Scientist: The target is a pentatricopeptide repeat-containing protein from oak (Quercus): MHNSTTQSNTPFLPKGPSVLATNLIKSYSERGLIKEARILFDEMPDRDVVAWTAMIAGALKGCKSMKALSNGTLIHGLAIKHGMKESMYVNNALMDMYATCCVSMDEACMVFHEIDAKNAVSWTTLITGYTHRGDGSGGLRVFRQMLLISS

The starting design is a 67-residue minibinder: DRFFFDLFLDDDDDDDSSRRKRRALRQVLREFERENRNLRPLSPEAREVYRLLKEMDRRSRRRRRRR

Predicted complex (target, then binder):
């Protein structure tokens, strides 16, 4: 374990090379080229929250498109390792990937349960997971749960 | 509330699967509308969820047109 991350001399990058690299990482990840995306990510001089979020969300979308559940679970672990479990964007991408790739909604529901501050996007993501599976009854169950909690 | 649609919008199927997905979504939307007519109006958060789901249904219809 040699991750000493002493390279970040700028707190945040507004755009430019970081944006281009992030878009390329997203493109590779969506095409299932995870190793190539990781190589580009490791070569970035500054890896802020924006770069991590883009890499992980793009990789999860690629896993969804390819139904690559085992890759999706590896990326879930990577998100936790790098402190992304509080990112609403990453959590929504995780729920969507699990709702698509798994045989049931159990894994997506586990991610949803772990969200500390649920908001409209969180609820919408979970309901959409059920409806995209053709499960209107499941979607209605989430709807009723939302009404009880947000009363 | 807008760009997240890129995450969820898939290619449209031309078979019964696509019809089942739309039917499921509209089932949930109708329940939101029924609840809104009851004595308990929807909370601001529930109204935002309804708005997002309704917009998703609208975008799904546009993609289905196969232009």
């Amino acid at each position: 374990m040699h991750n000493s991350t002493t390279q970040s001399n700028t707190p945040f990058l507004p755009k430019g090379p970081s944006v281009l690299a992030t878009n390329l990482i997203k493109s590779y990840s969506e095409r299932g080229l995870i190793k190539e995306a990781r190589i580009l990510f490791d070569e970035m001089p500054d890896r802020d929250v924006v770069a991590w979020t883009a890499m992980i969300a793009g990789a999860l979308k690629g896993c969804k498109s390819m139904k690559a559940l085992s890759n999706g679970t590896l990326i879930h672990g990577l998100a936790i390792k790098h402190g992304m479990k509080e990112s609403m964007y990453v959590n929504n991408a995780l729920m969507d990937m699990y709702a698509t790739c798994c045989v049931s909604m159990d894994e997506a529901c586990m991610v949803f349960h772990e969200i500390d501050a649920k908001n409209a996007v969180s609820w919408t993501t979970l309901i959409t997971g059920y409806t995209h599976r053709g499960d209107g009854s499941g979607g209605l169950r989430v709807f009723r749960q939302m009404l009880l909690i947000s009363s | 509330d807008r760009f997240f649609f890129d995450l969820f919008l898939d290619d449209d199927d031309d078979d019964d699967s696509s019809r089942r997905k739309r039917r499921a979504l509209r089932q949930v939307l109708r329940e939101f509308e029924r609840e809104n007519r009851n004595l308990r109006p929807l909370s601001p958060e529930a109204r935002e969820v309804y708005r997002l789901l309704k917009e998703m249904d609208r975008r799904s219809r546009r993609r289905r047109r196969r232009r």

Where do they meet?

Colleague: On a mostly helical surface. Binder helix 1 lies near the target's Lys64, Asp96 and Thr125, helix 2 runs from its His132 to its Phe143, and helix 3 covers its Ala120 and Thr124. Every structure and outcome here is computed, not measured in a laboratory.

Scientist: Each step mutates the running best, initially the starting design. Is F8S+K21Y+A46M predicted to bind more strongly or more weakly?

Colleague: Neither; about equally. In helix 1, Ser8 gives up the phenylalanine's packing on target Asp96, Thr125 and Thr128. Tyr21 adds target Thr131, and Met46 settles against target Phe143, Met146 and Leu147. Gains may offset losses.

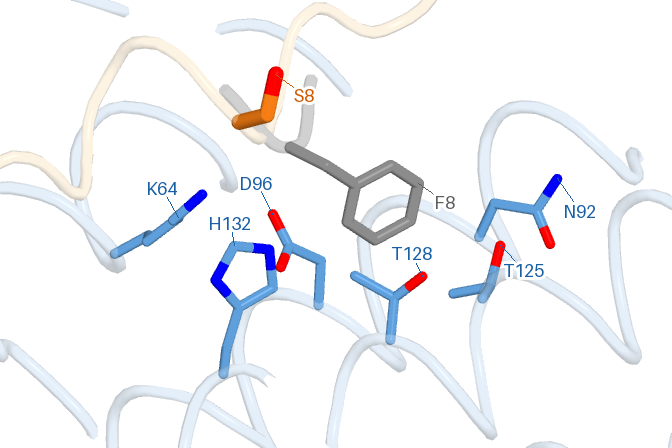
F8S near target Asp96, Thr125 and Thr128, with the old side chain gray, the new one orange and target residues blue. The close-ups each come from a single predicted structure, whose polar contacts are dashed; a bond that most other predictions lack is treated as absent in the text.

Scientist: What would you expect F8W to do to binding?

Colleague: Probably nothing. The larger ring keeps the old contacts and reaches target Gly129 and His132, without a predicted benefit.

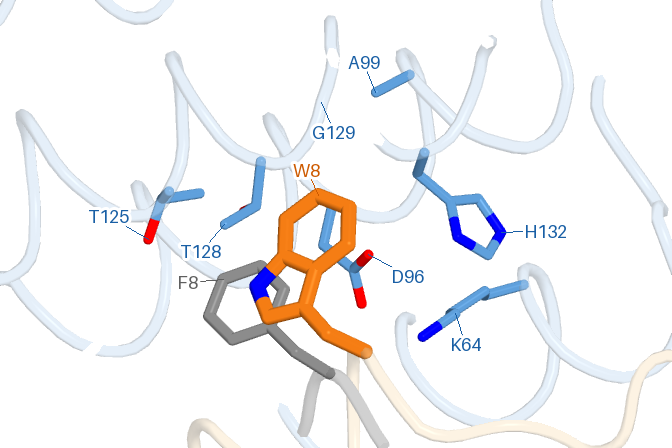
F8W with target Asp96, Thr125, Thr128 and His132.

Scientist: Is L7Y+K21R positive, negative or null for predicted affinity?

Colleague: Null, most likely. Tyr7 trades a backbone hydrogen bond to target Lys64 for a bond to the backbone of target Lys61, perhaps an even exchange. Arg21 rests on target His132, as the lysine does.

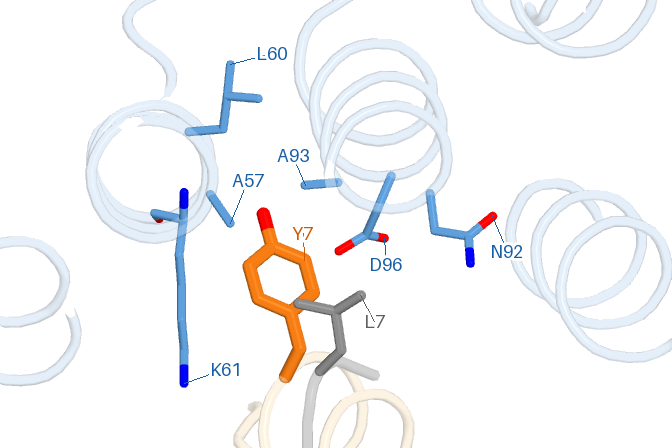
L7Y with target Lys61, Ala93 and Asp96.

Scientist: True or false: K21Q is predicted to favor binding.

Colleague: False; it leaves binding about the same. In helix 2, Gln21 still packs on target His132 and adds a hydrogen bond to its backbone. The lysine's charge therefore seems dispensable.

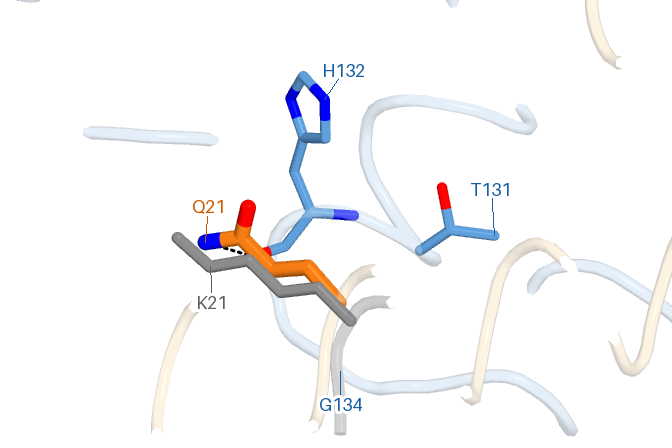
K21Q with target Thr131, His132 and Gly134.

Scientist: Does L7V+E45Y make a stronger or weaker binder in the model?

Colleague: A weaker one. Val7 keeps the backbone bond to target Lys64 but shifts from target Ala93 to Asp96. In helix 3, Tyr45 packs on target Ser150, abandoning the glutamate's contacts with target Asn119 and Ala120, including a hydrogen bond to the latter's backbone. Losing that polar anchor may matter, though either mutation could be responsible.

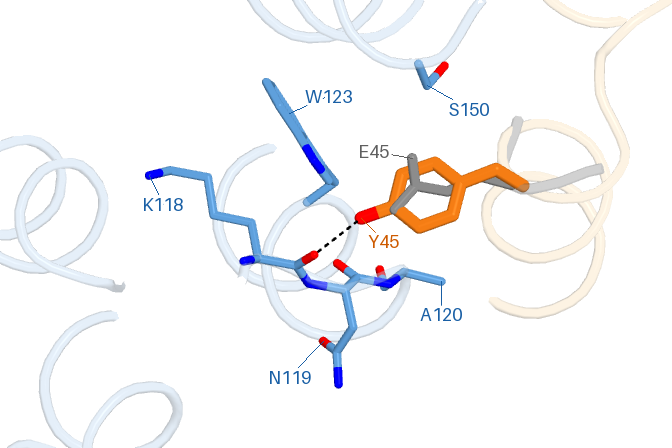
E45Y with target Asn119, Ala120 and Ser150.

Scientist: What should K21I+F32D+L53R do to binding?

Colleague: Probably weaken it greatly; the model cannot place this binder reliably. In the running best, Lys21 meets target His132, Phe32 meets target Phe143 and Met146, and Leu53 meets target Thr124 and Ile127. The latter two patches are largely nonpolar, so burying charges there is a plausible cause.

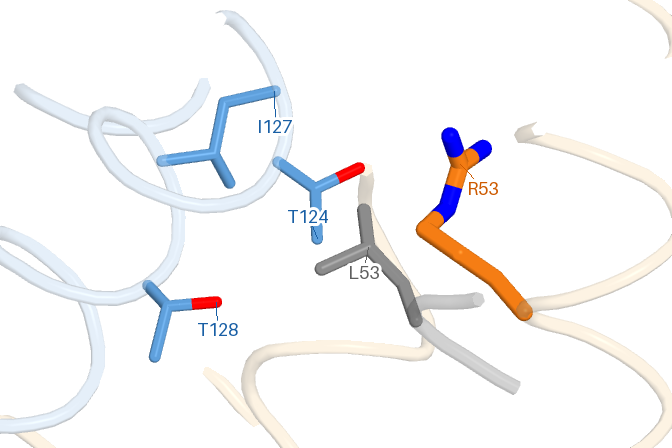
L53R, laid onto the earlier design's pose, with target Thr124, Ile127 and Thr128.

Scientist: How would you rate V49T for predicted affinity?

Colleague: Null, most likely. Threonine is close to valine in shape, which may explain the tolerance. It keeps target Met146 and exchanges target Ala120 for Trp123 and Thr124.

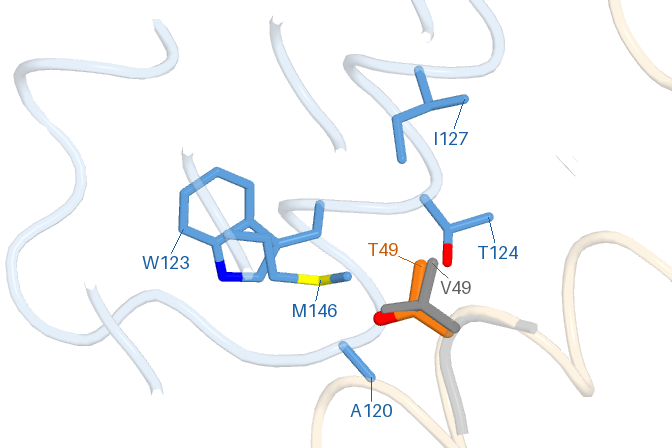
V49T with target Ala120, Trp123, Thr124 and Met146.

Scientist: True or false: the model has F32I favoring binding.

Colleague: True, and it becomes the running best. Ile32, in helix 2, keeps target Phe143 but releases Met146. Binder Ala46 and Val49 now pack on that phenylalanine too, while binder Glu31 leaves it. A smaller nonpolar side chain may let helix 3 close around the target's ring.

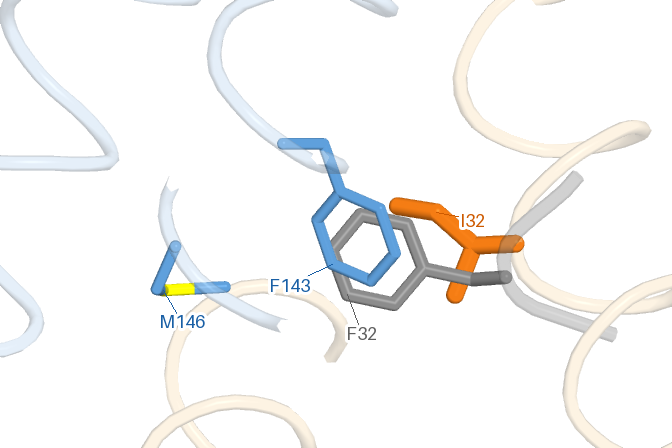
F32I with target Phe143 and Met146.

Scientist: Is L9F+E48Q+M56L predicted to be stronger or weaker?

Colleague: Stronger, so all three carry forward. In helix 3, Leu56 packs on target Thr128, which the methionine by now only grazes, and Gln48 stays on target Ala120. Loop residue Phe9 brushes target Lys61 and Lys64, while binder Glu31 loses a salt bridge to target Arg144. Snugger packing may help, but no single mutation can take the credit.

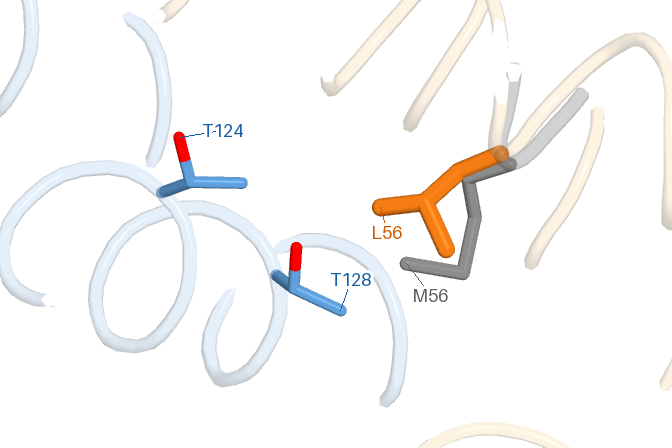
M56L with target Thr124 and Thr128.

Scientist: What do you expect from F4Q+F8W?

Colleague: Probably no change in binding. Trp8 hydrogen-bonds to target Thr125 and, through its backbone, to target His132. Gln4 keeps target Val121 but swaps Thr124 for Tyr89. The new bonds might balance the loss of the ring at position 4.

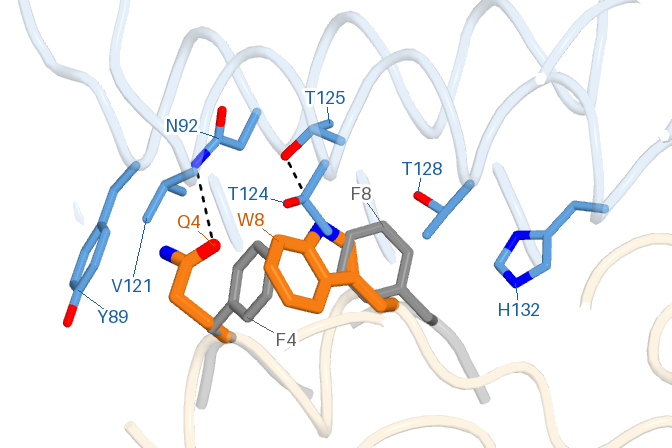
F4Q+F8W with target Tyr89, Val121, Thr125 and His132.

Scientist: Positive, negative or null for predicted affinity: D12S+L42V+S43R?

Colleague: Negative, most likely. All three sit in loops. Ser12 skims target Ser65, and Arg43 bonds to the backbone of target Leu147 and Ser150. However, the shorter Val42 loses the leucine's contact with target Phe143, and binder Glu45 loses a bond to target Ser150. Those losses may outweigh the new bonds.

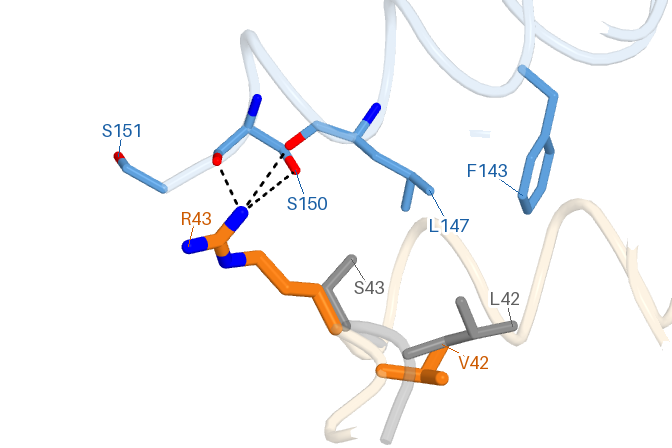
L42V+S43R with target Phe143, Leu147 and Ser150.

Scientist: True or false: F8I+F9H should favor binding.

Colleague: False; predicted binding hardly moves. Ile8 retains target Asp96 and Thr128 but drops Thr125 and His132, and His9 makes no lasting contact. Binder Glu31 regains its salt bridge to target Arg144, which may compensate.

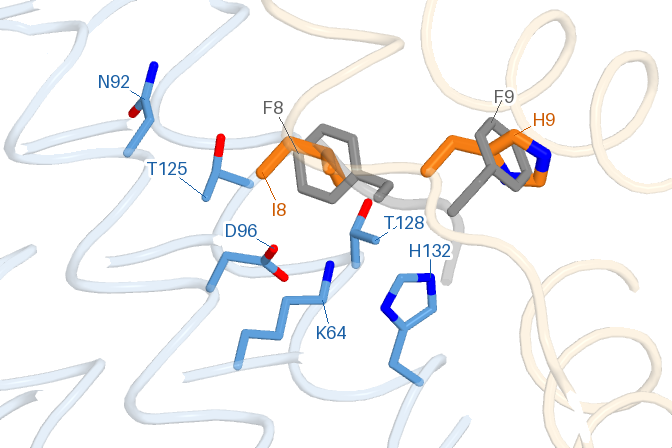
F8I+F9H with target Lys64, Asp96 and Thr128.

Scientist: Would R20F+A24G+L52S bind more strongly or more weakly?

Colleague: Much more weakly, by prediction. Phe20 adds target Arg133, but Gly24 loses the alanine's close fit on target Thr131 and Gly134. Ser52 keeps only target Thr124, where leucine also covers Ala120 and Val121. Stripping nonpolar surface from helices 2 and 3 could explain it, and glycine also tends to loosen helices.

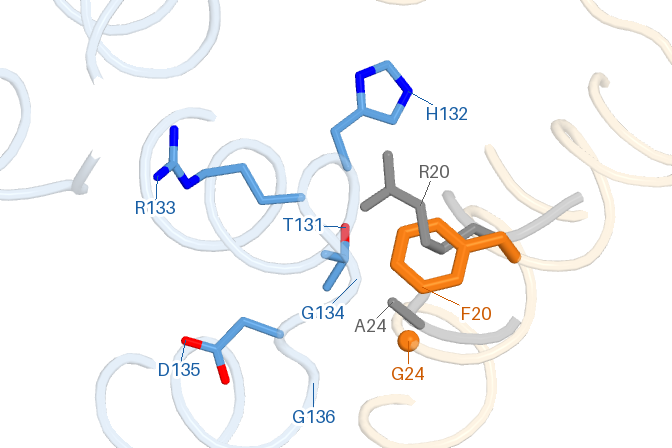
R20F+A24G with target Thr131, Arg133 and Gly134.

Scientist: What would you expect of F8W+L52W?

Colleague: Probably stronger binding, making it the running best. Trp52 covers the same target Ala120, Val121 and Thr124 as the leucine. Trp8 moves off target Asp96 onto Val121 and Thr124, with hydrogen bonds to target Thr125 and, by its backbone, His132. Binder Phe4 shifts onto target Met88 and Tyr89. The two broad rings may fill this surface together. F8W brings no gain in earlier backgrounds, but L52W is never tried alone.

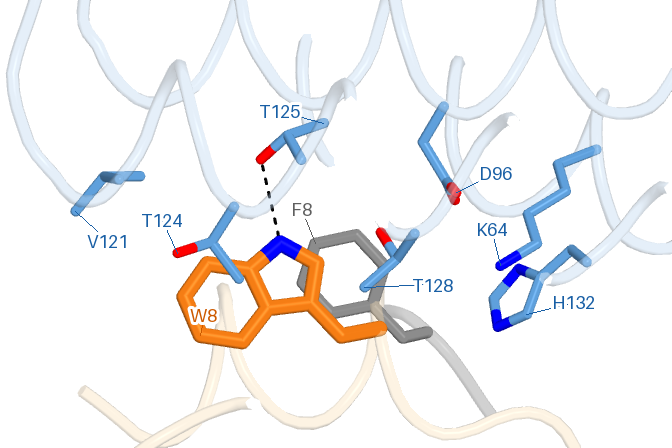
F8W with target Val121, Thr124, Thr125 and His132.

Scientist: How does L7G rate for predicted affinity?

Colleague: Negative, most likely. Leu7 packs on target Lys61, Asn92 and Asp96 and bonds through its backbone to target Lys64, whereas glycine only grazes Lys61. Binder Phe3, Phe4 and Trp8 also lose contacts, suggesting that a side chain here helps seat helix 1.

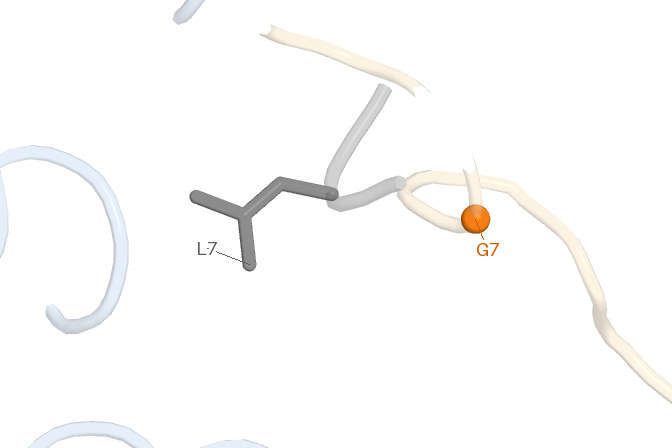
L7G, with the old binder laid onto the new pose and no target residue close enough to draw.

Scientist: True or false: W8Y is expected to favor binding.

Colleague: False; it is predicted to disfavor it. Tyr8 gains hydrogen bonds to target Thr131 but leaves target Val121, Thr124 and Thr125. Binder Phe4 also comes off target Met88, Tyr89 and Asn92. In this background, tryptophan seems to hold helix 1 in a better position.

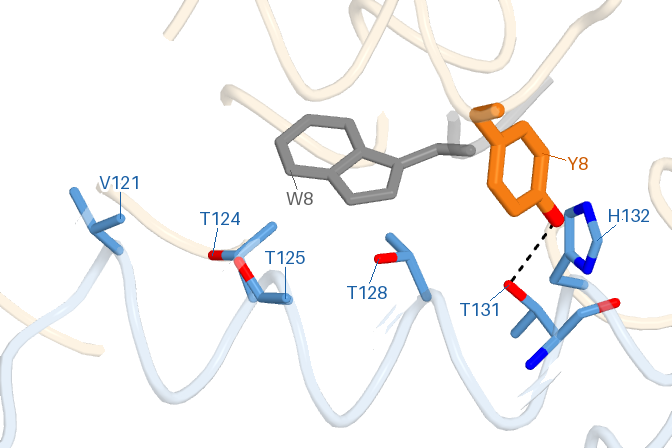
W8Y with target Val121, Thr125, Thr131 and His132.

Scientist: Is F3V+L25I+W52Y a stronger or weaker binder in the model?

Colleague: A far weaker one. Val3 loses the phenylalanine's hold on target Ala57, Lys61 and Tyr89. Ile25 stays on target Thr131 and Tyr52 keeps the tryptophan's partners, yet binder Trp8 slips off target Val121 and Thr124. Helix 1 may be unseated, though the mutations' shares are unresolved.

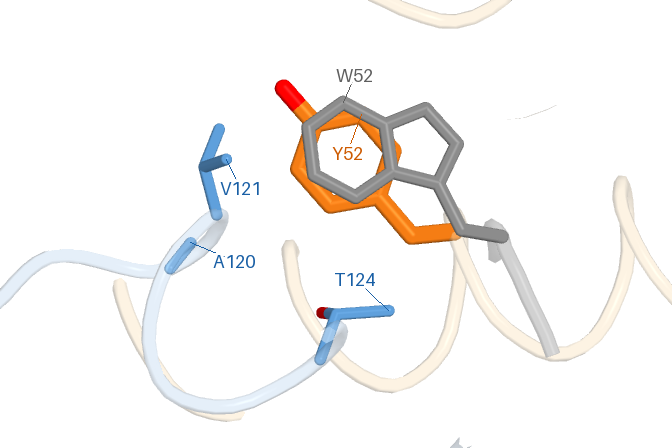
W52Y with target Ala120, Val121 and Thr124.

Scientist: What might S60A do to binding?

Colleague: Probably nothing. Neither side chain makes sustained contact with the target from this part of helix 3.

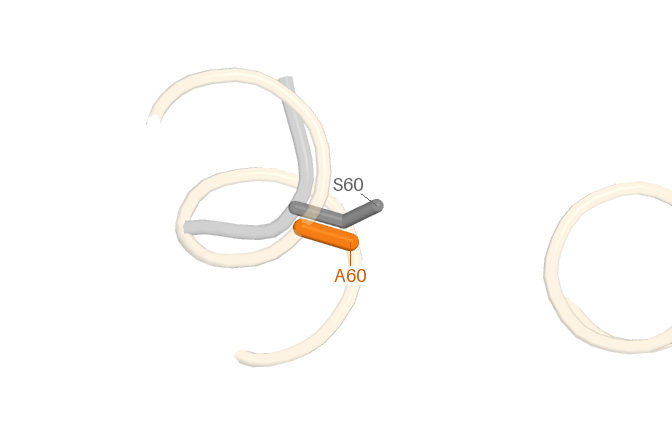
S60A, with no target residue close enough to draw.

Scientist: And how would you rate F4I+D10S+V28N for predicted affinity?

Colleague: Strongly negative, with no dependable bound structure. In the running best, Phe4 lies on target Met88, Tyr89, Asn92 and Val121, Asp10 on target His132, and Val28 on target Gly136 and Gly139. Polar asparagine may fit poorly against those glycines, but the other mutations could contribute.

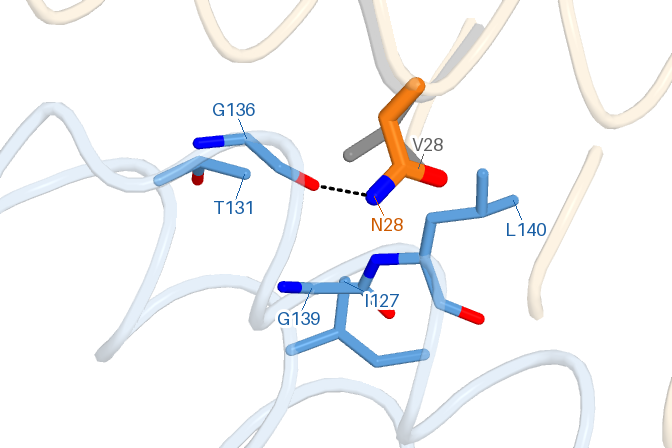
V28N with target Gly136, Gly139 and Leu140.

Scientist: Which design comes out best overall?

Colleague: The one carrying F8W+L9F+F32I+E48Q+L52W+M56L, predicted to bind far better than the start, with a confidently modelled interface: DRFFFDLWFDDDDDDDSSRRKRRALRQVLREIERENRNLRPLSPEARQVYRWLKELDRRSRRRRRRR

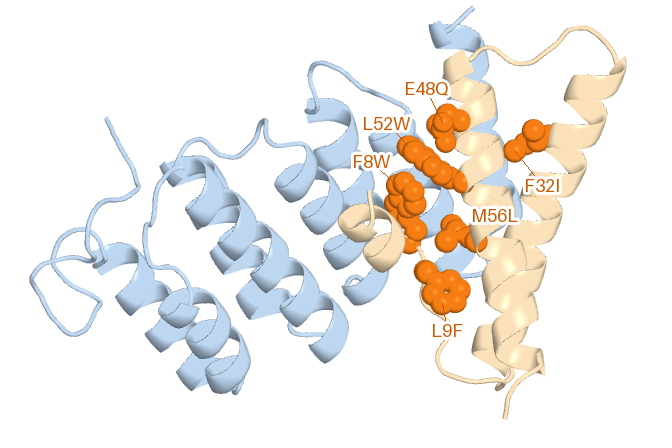
The final complex, with the target pale blue, the binder pale orange and side chains that differ from the start as orange spheres.

Scientist: So what does this target want from a binder?

Colleague: The predictions favor broad nonpolar coverage with a few polar anchors. Tryptophans at binder positions 8 and 52 share target Val121 and Thr124, while Phe3, Phe4 and Leu7 seat helix 1 around target Lys61, Tyr89 and Asn92. Target Phe143 suits an aliphatic cluster of binder Ile32, Leu42, Ala46 and Val49. Compact Ala24 and Val28 fit against the target's glycines, binder Leu53 covers target Ile127, and binder Glu45 hydrogen-bonds to target Ala120 and Ser150. Binder positions 21 and 60 tolerate change.

The predictions argue against glycine at 7 and, in the final design, tyrosine at 8. Less certainly, since these mutations come in groups, they disfavor charges at 32 and 53, asparagine at 28, tyrosine at 45, and smaller side chains at 3, 24, 42 and 52. An added hydrogen bond is no guarantee of better predicted binding, especially when it costs packing.